Scientist: The target is bacterial holo-[acyl-carrier-protein] synthase: MVTGIGVDIIEVARIKDGWEKYQDRFLDRLFTSEEVDYCLQRSSPEVHLAARFAAKEAVVKAFGTGLRGMKWTEIEVVNDQSGRPEIKLHNQAELLAKELEIREVLISLSHTKQQAIAYATALA

The starting binder is a nanobody: QLQLVESGGGLVQAGGSMRLSCAASGTIATYIVGWHRQAPGKQRELVAKIFGKYTKYDDSVKGRFTISRDNTKNTVYLQMNSLKVEDTAVYYCAAIVFSEGNKEYWGQGTQVTVSS

A model of the two together, with the target as the first chain:
């Protein structure tokens, strides 16, 4: 049963600006090392980082609670062998999902050179 | 126009160590910087890259090679330990702009020869 949905659009330029201004502090606040490693393998890492942050925002919207003590790194975008993105929840994000009786979170990502969009569905 | 100059190459016996340096003509703090190598008759391949604090290594060099950088000197290093004959190649430094357009800057390369 769907208990929530969320969508978010991120300007790729904001990712580029954040990196240029804050470097590692920016990346460490938003992404796991695994997420950064995956994106750096791509020809346009900034687009893929934007898509991952859009996904994290969309997941928070699907929860309907705001961040509520979660860190952005606790909502991790991982890719399966075919390259399909999935959500892995850690620590406070995992506990909140259990409190909300969320069994699974599905995502879909899309982007242009200028914008990334993510859609998230919370399932009980 | 960013310019990159590699240094530190030469002849070394197998099992030995060597450090390569890539000096940049300007700031490279926000660039993806990598070492590539090209052995005779082979295609150029990525050896290691660094982006902020994040590093990635080709499996063939993992545990033996270490990439690092000093942003105050605009220099990236490749420390190569436990060298093998198959590490023999011309080593190139490359810097890629983290942005749309993916501008690439390449050095002219430095020869590393590992003898048995």

Numbering each chain sequentially, where do they meet?

Colleague: At a mostly helical target patch, where W19, L27 and L40 offer nonpolar surface beside acidic D24, D28 and E46. All structures and outcomes here are computed rather than measured. Each candidate is compared with the template, the best design so far.

Scientist: Binder I32, in CDR1, rests against target L40. Briefly: I32L and binding?

Colleague: No notable predicted effect. Leucine touches target P45 instead, perhaps trading one nonpolar contact for another. The template stays.

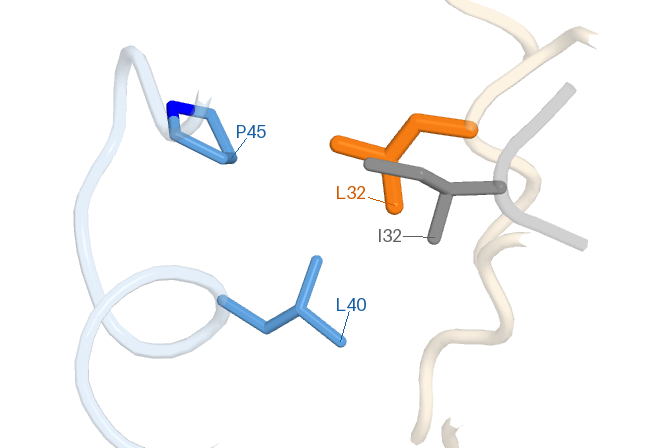
I32L beside target L40 and P45, with the old side chain gray, the new one orange and target residues blue. Throughout, dashed lines are the polar contacts of just the one model drawn; the text follows the consensus of the predictions, so the two can differ.

Scientist: Binder Y54, in CDR2, contacts target L27, S33 and V36 and hydrogen-bonds to D28. Does Y54F bind more poorly, as a labmate thinks?

Colleague: No, predicted binding is comparable. Phenylalanine loses the hydrogen bond but keeps the packing and adds target L40, suggesting the hydroxyl is dispensable. The template keeps tyrosine.

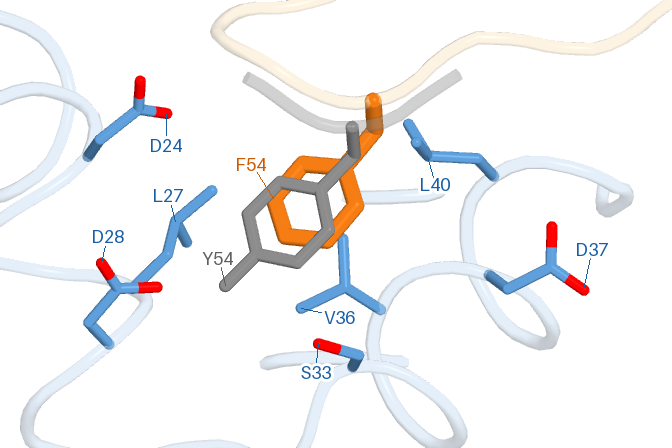
Y54F with target L27, D28, S33, V36 and L40.

Scientist: Binder G52, in CDR2, grazes target W19 and D24. True or false: G52R strengthens binding.

Colleague: False; predicted binding is far weaker, and no reliable complex emerges. There may be no room for arginine.

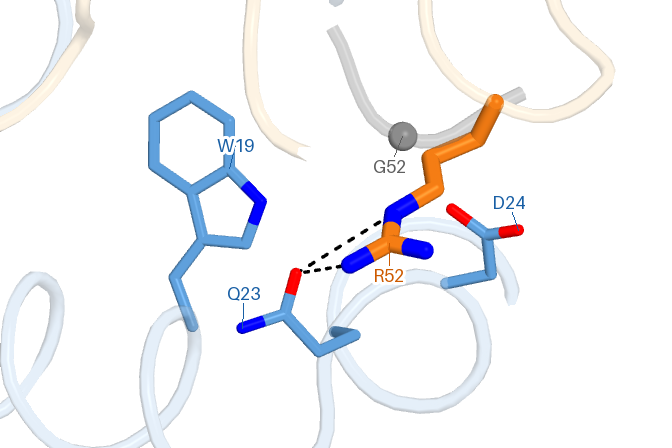
G52R near target W19, Q23 and D24.

Scientist: Binder F98, in CDR3, lies against target W19, P45, E46 and L49. What does F98S do to the complex?

Colleague: It is predicted to weaken it greatly. The new contacts are uncertain, but small, polar serine probably cannot replace the ring's packing.

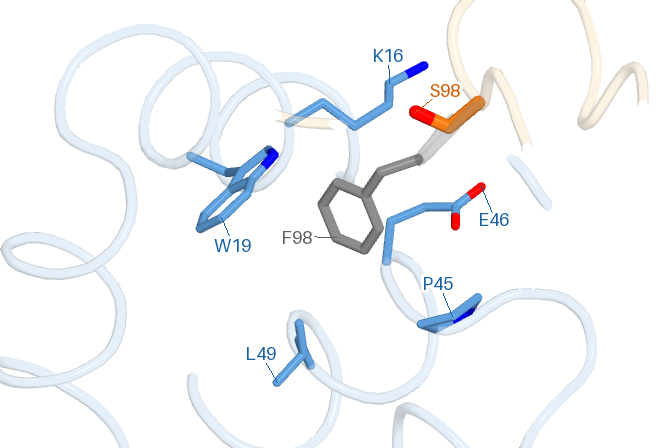
F98S laid onto the template's pose, with target W19, P45, E46 and L49.

Scientist: Binder A29, in CDR1, just brushes target W19. Briefly: A29R and binding?

Colleague: Impairs it, in the prediction, leaving the binder's placement unsettled. Arginine's length or charge may suit this edge poorly.

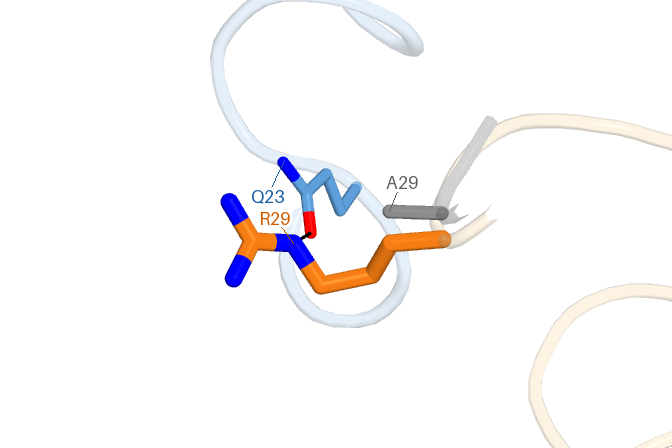
A29R near target Q23.

Scientist: Back to binder F98 and its packing around target W19 and P45. My labmate expects F98Y to bind worse. Your opinion?

Colleague: The prediction agrees: far worse, with no dependable structure. The ring survives, so I suspect the added hydroxyl is crowded or buried without a partner.

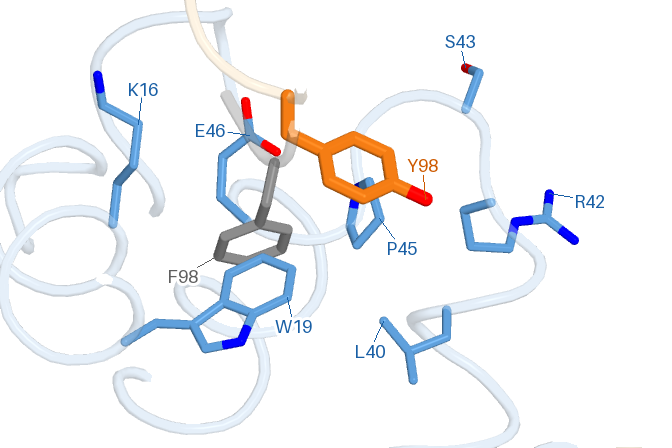
F98Y among target K16, W19, P45 and E46.

Scientist: Binder T30, in CDR1, touches target W19 and Q23, and its backbone hydrogen-bonds to W19. True or false: T30L strengthens binding.

Colleague: False; modelled binding drops sharply, and the geometry is uncertain. Leucine may be too bulky for a partly polar spot that suits threonine.

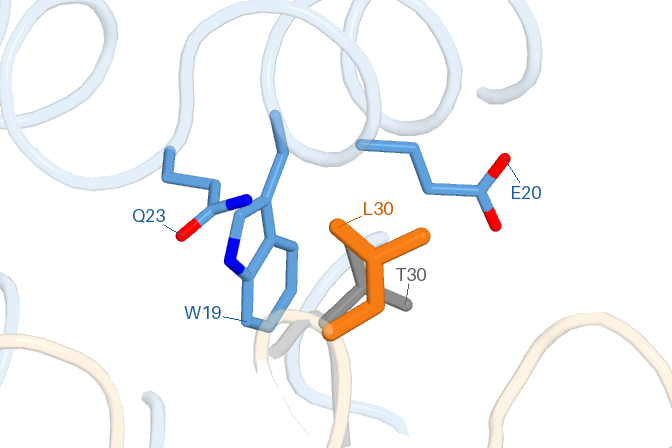
T30L with target W19, E20 and Q23.

Scientist: What does G52K do, at the binder glycine skirting target W19 and D24?

Colleague: It greatly weakens the predicted complex, with no clear docking. Lysine could in principle pair with target D24, but space probably matters more.

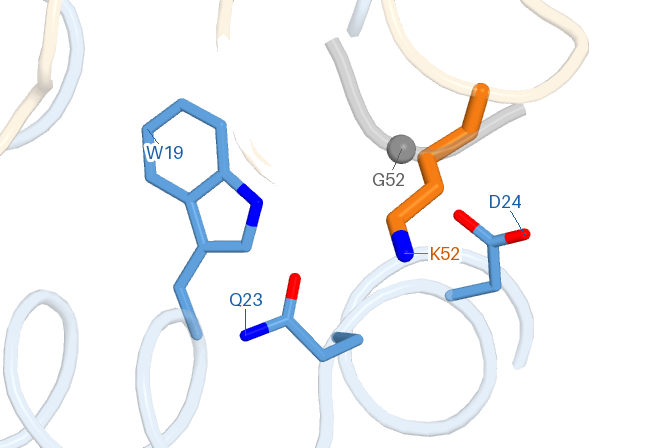
G52K near target W19, Q23 and D24.

Scientist: Binder K56, in CDR2, leans on target Q41. Briefly: K56A and binding?

Colleague: Improves it, by prediction, so this candidate becomes the template. Alanine contacts target L40 and Q41, and the binder shifts. Binder K49 gains a hydrogen bond to the target's R42 backbone, and the binder's S99 backbone gains one to target E20. Binder F98 exchanges target P45 and L49 for K16, while binder T30 loses its packing against target W19. Removing a long, charged side chain may let the whole interface settle more favorably.

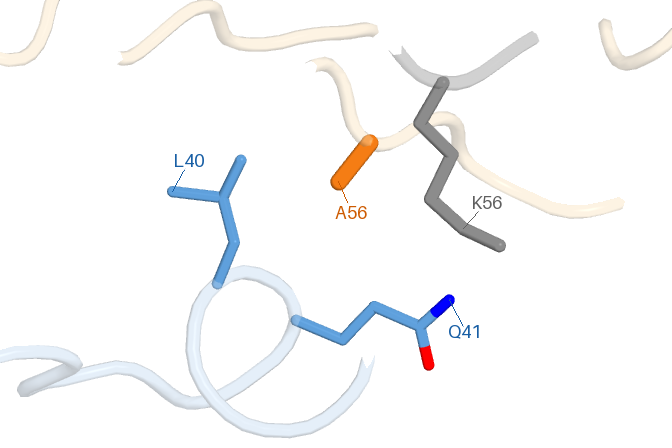
K56A beside target L40 and Q41.

Scientist: Binder G52 offers only slight contact with target W19 and D24. Is my labmate right that G52E binds more poorly than the new template?

Colleague: Yes, far more poorly as modelled, without a trustworthy arrangement. Both charges fare badly, suggesting the loop needs glycine's smallness or its unusual backbone angles.

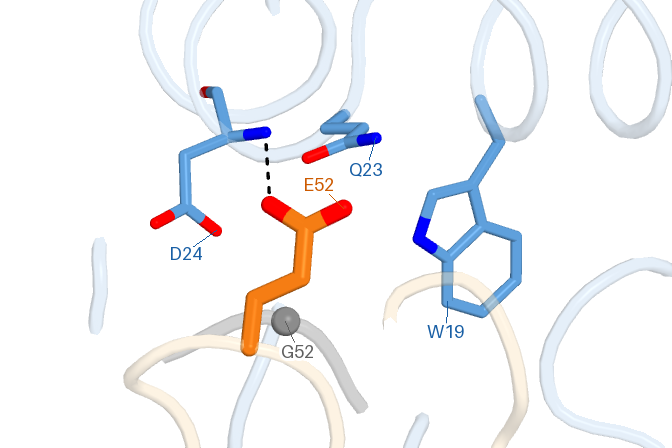
G52E near target W19, Q23 and D24.

Scientist: Binder Y54 sets its ring against target L27, S33 and V36 and bonds to D28. True or false: Y54T strengthens binding.

Colleague: False; expected binding is much weaker, and the contacts cannot be assigned. Since phenylalanine is tolerated on the earlier template, the likely loss is the ring's reach and broad surface.

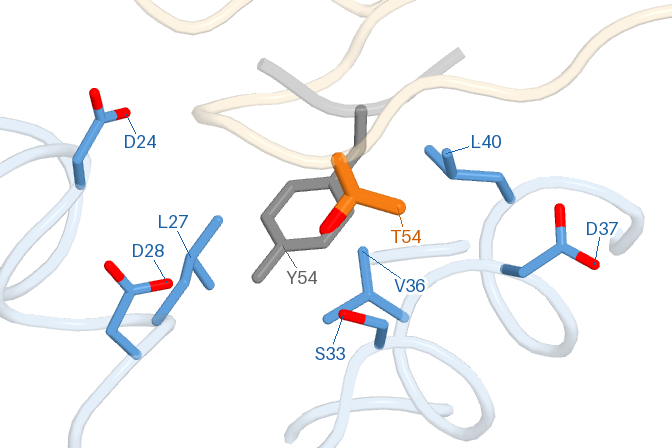
Y54T with target L27, D28, S33 and V36.

Scientist: In this template, binder I32 rests on target P45. What does I32L do to the complex now?

Colleague: It strengthens it greatly in the prediction and joins K56A in the template. Leucine only skims target L40 and P45, so the contacts don't explain the gain. The same mutation is neutral in the starting design; perhaps its different branching suits the shifted pose that accompanies K56A.

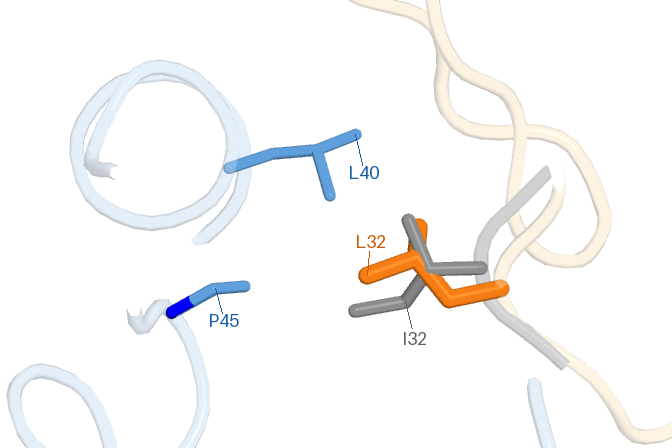
I32L beside target L40 and P45.

Scientist: Binder Y57, in CDR2, hardly reaches target Q41. Briefly: Y57T and binding?

Colleague: Essentially no predicted effect, and the template stays. Threonine's contact with target Q41 is equally marginal, so this position probably contributes little.

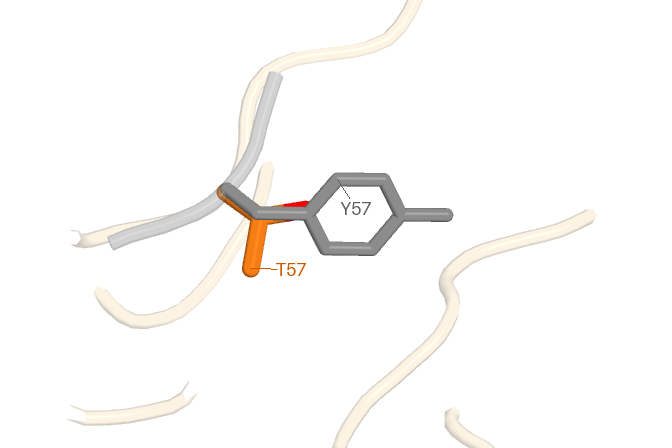
Y57T, with no target residue close enough to be drawn.

Scientist: Binder K53, in CDR2, forms a salt bridge with target D28 and meets D24 through packing and a backbone hydrogen bond. My labmate thinks K53T binds worse. Does it?

Colleague: Yes, predicted binding is far worse, with no secure placement. Short, neutral threonine cannot form that salt bridge, a likely cause.

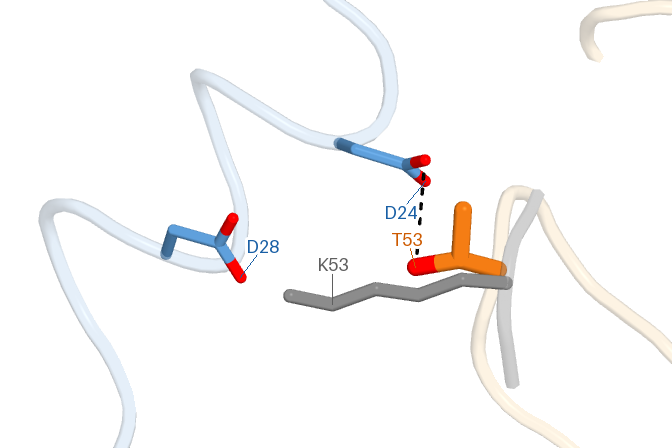
K53T with target D24 and D28.

Scientist: Take that same binder lysine against target D24 and D28. True or false: K53Y strengthens binding.

Colleague: False; computed binding falls steeply, and the structure is unresolved. A large neutral residue fares badly too, which points to a need for positive charge beside these acids.

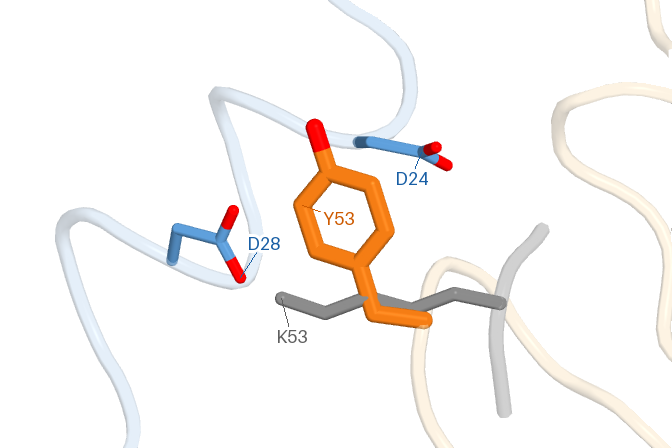
K53Y with target D24 and D28.

Scientist: Binder K49, in CDR2, touches target L40 and hydrogen-bonds to the backbone of L40 and R42. What does K49V do to the complex?

Colleague: It is expected to weaken it severely. No convincing pose results, but valine's side chain cannot donate hydrogen bonds to backbone carbonyls, so an anchor is presumably lost.

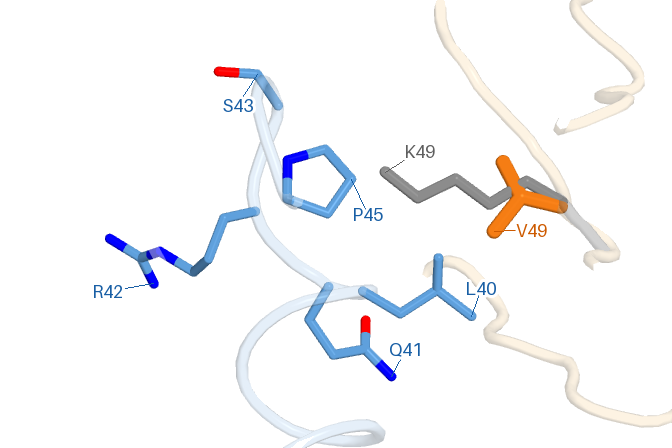
K49V laid onto the template's pose, with target L40, Q41 and R42.

Scientist: Binder F51, in CDR2, sits against target W19 and L27. Briefly: F51L and binding?

Colleague: A large predicted improvement, carried into the template. Leucine keeps target W19 but gives up L27. Binder T30 gains a backbone hydrogen bond to target W19, and binder L32 settles against target P45, while binder F98 loses a backbone hydrogen bond to target E20. A smaller hydrophobic residue may let neighboring CDR1 seat better.

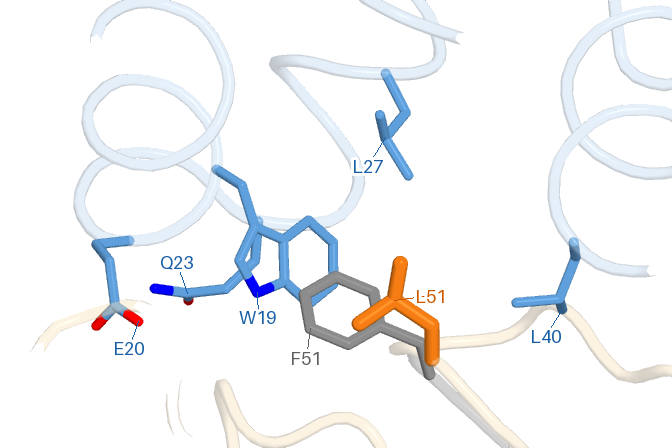
F51L with target W19, L27 and L40.

Scientist: Binder A29 still only brushes target W19. Is A29I a poorer binder, as my labmate suspects?

Colleague: No, modelled binding is comparable, so alanine stays. Isoleucine grazes target W19 and Q23, while binder L51 picks up target L40 and binder S99 picks up target E20. Some bulk seems acceptable here, so arginine's problem may be its charge or greater length.

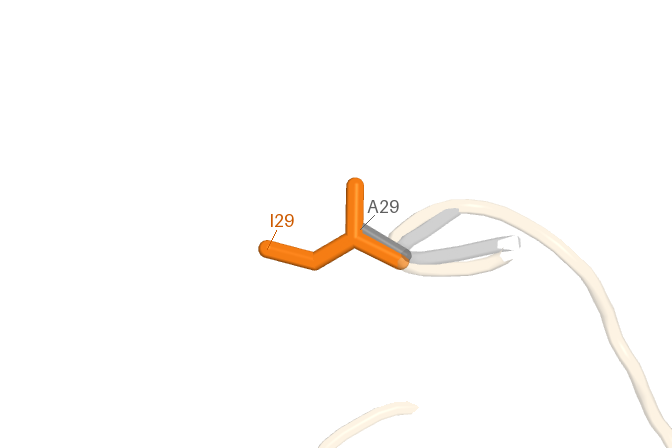
A29I, with no target residue close enough to be drawn.

Scientist: Which design is best overall?

Colleague: I32L+F51L+K56A, predicted to bind far better than the start, with a confidently modelled interface: QLQLVESGGGLVQAGGSMRLSCAASGTIATYLVGWHRQAPGKQRELVAKILGKYTAYDDSVKGRFTISRDNTKNTVYLQMNSLKVEDTAVYYCAAIVFSEGNKEYWGQGTQVTVSS

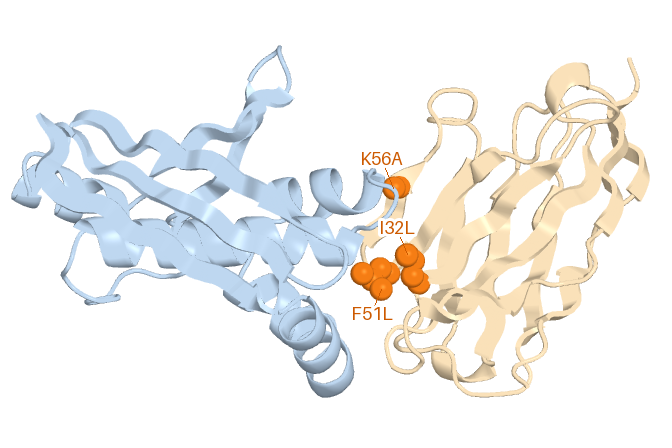
The final complex, target pale blue and binder pale orange, with the I32L+F51L+K56A side chains as orange spheres.

Scientist: So what does this target want from a binder?

Colleague: The predictions favor surrounding target W19 with compact T30, aliphatic L51 and the plain aromatic ring of F98 on the binder. They favor lysine at binder 53 for target D28, lysine at binder 49 for the target backbone at L40 and R42, and an aromatic ring at binder 54 across target L27, S33 and V36. Binder N102 adds hydrogen bonds to target K16 and E46, though no candidate tests it.

They also favor small alanine at binder 56, against target L40 and Q41, and, with that in place, leucine at binder 32 beside target P45. On the binder, they argue against long charged residues replacing G52, arginine at 29, leucine at 30, serine or tyrosine at 98, and losing either anchoring lysine or the ring at 54.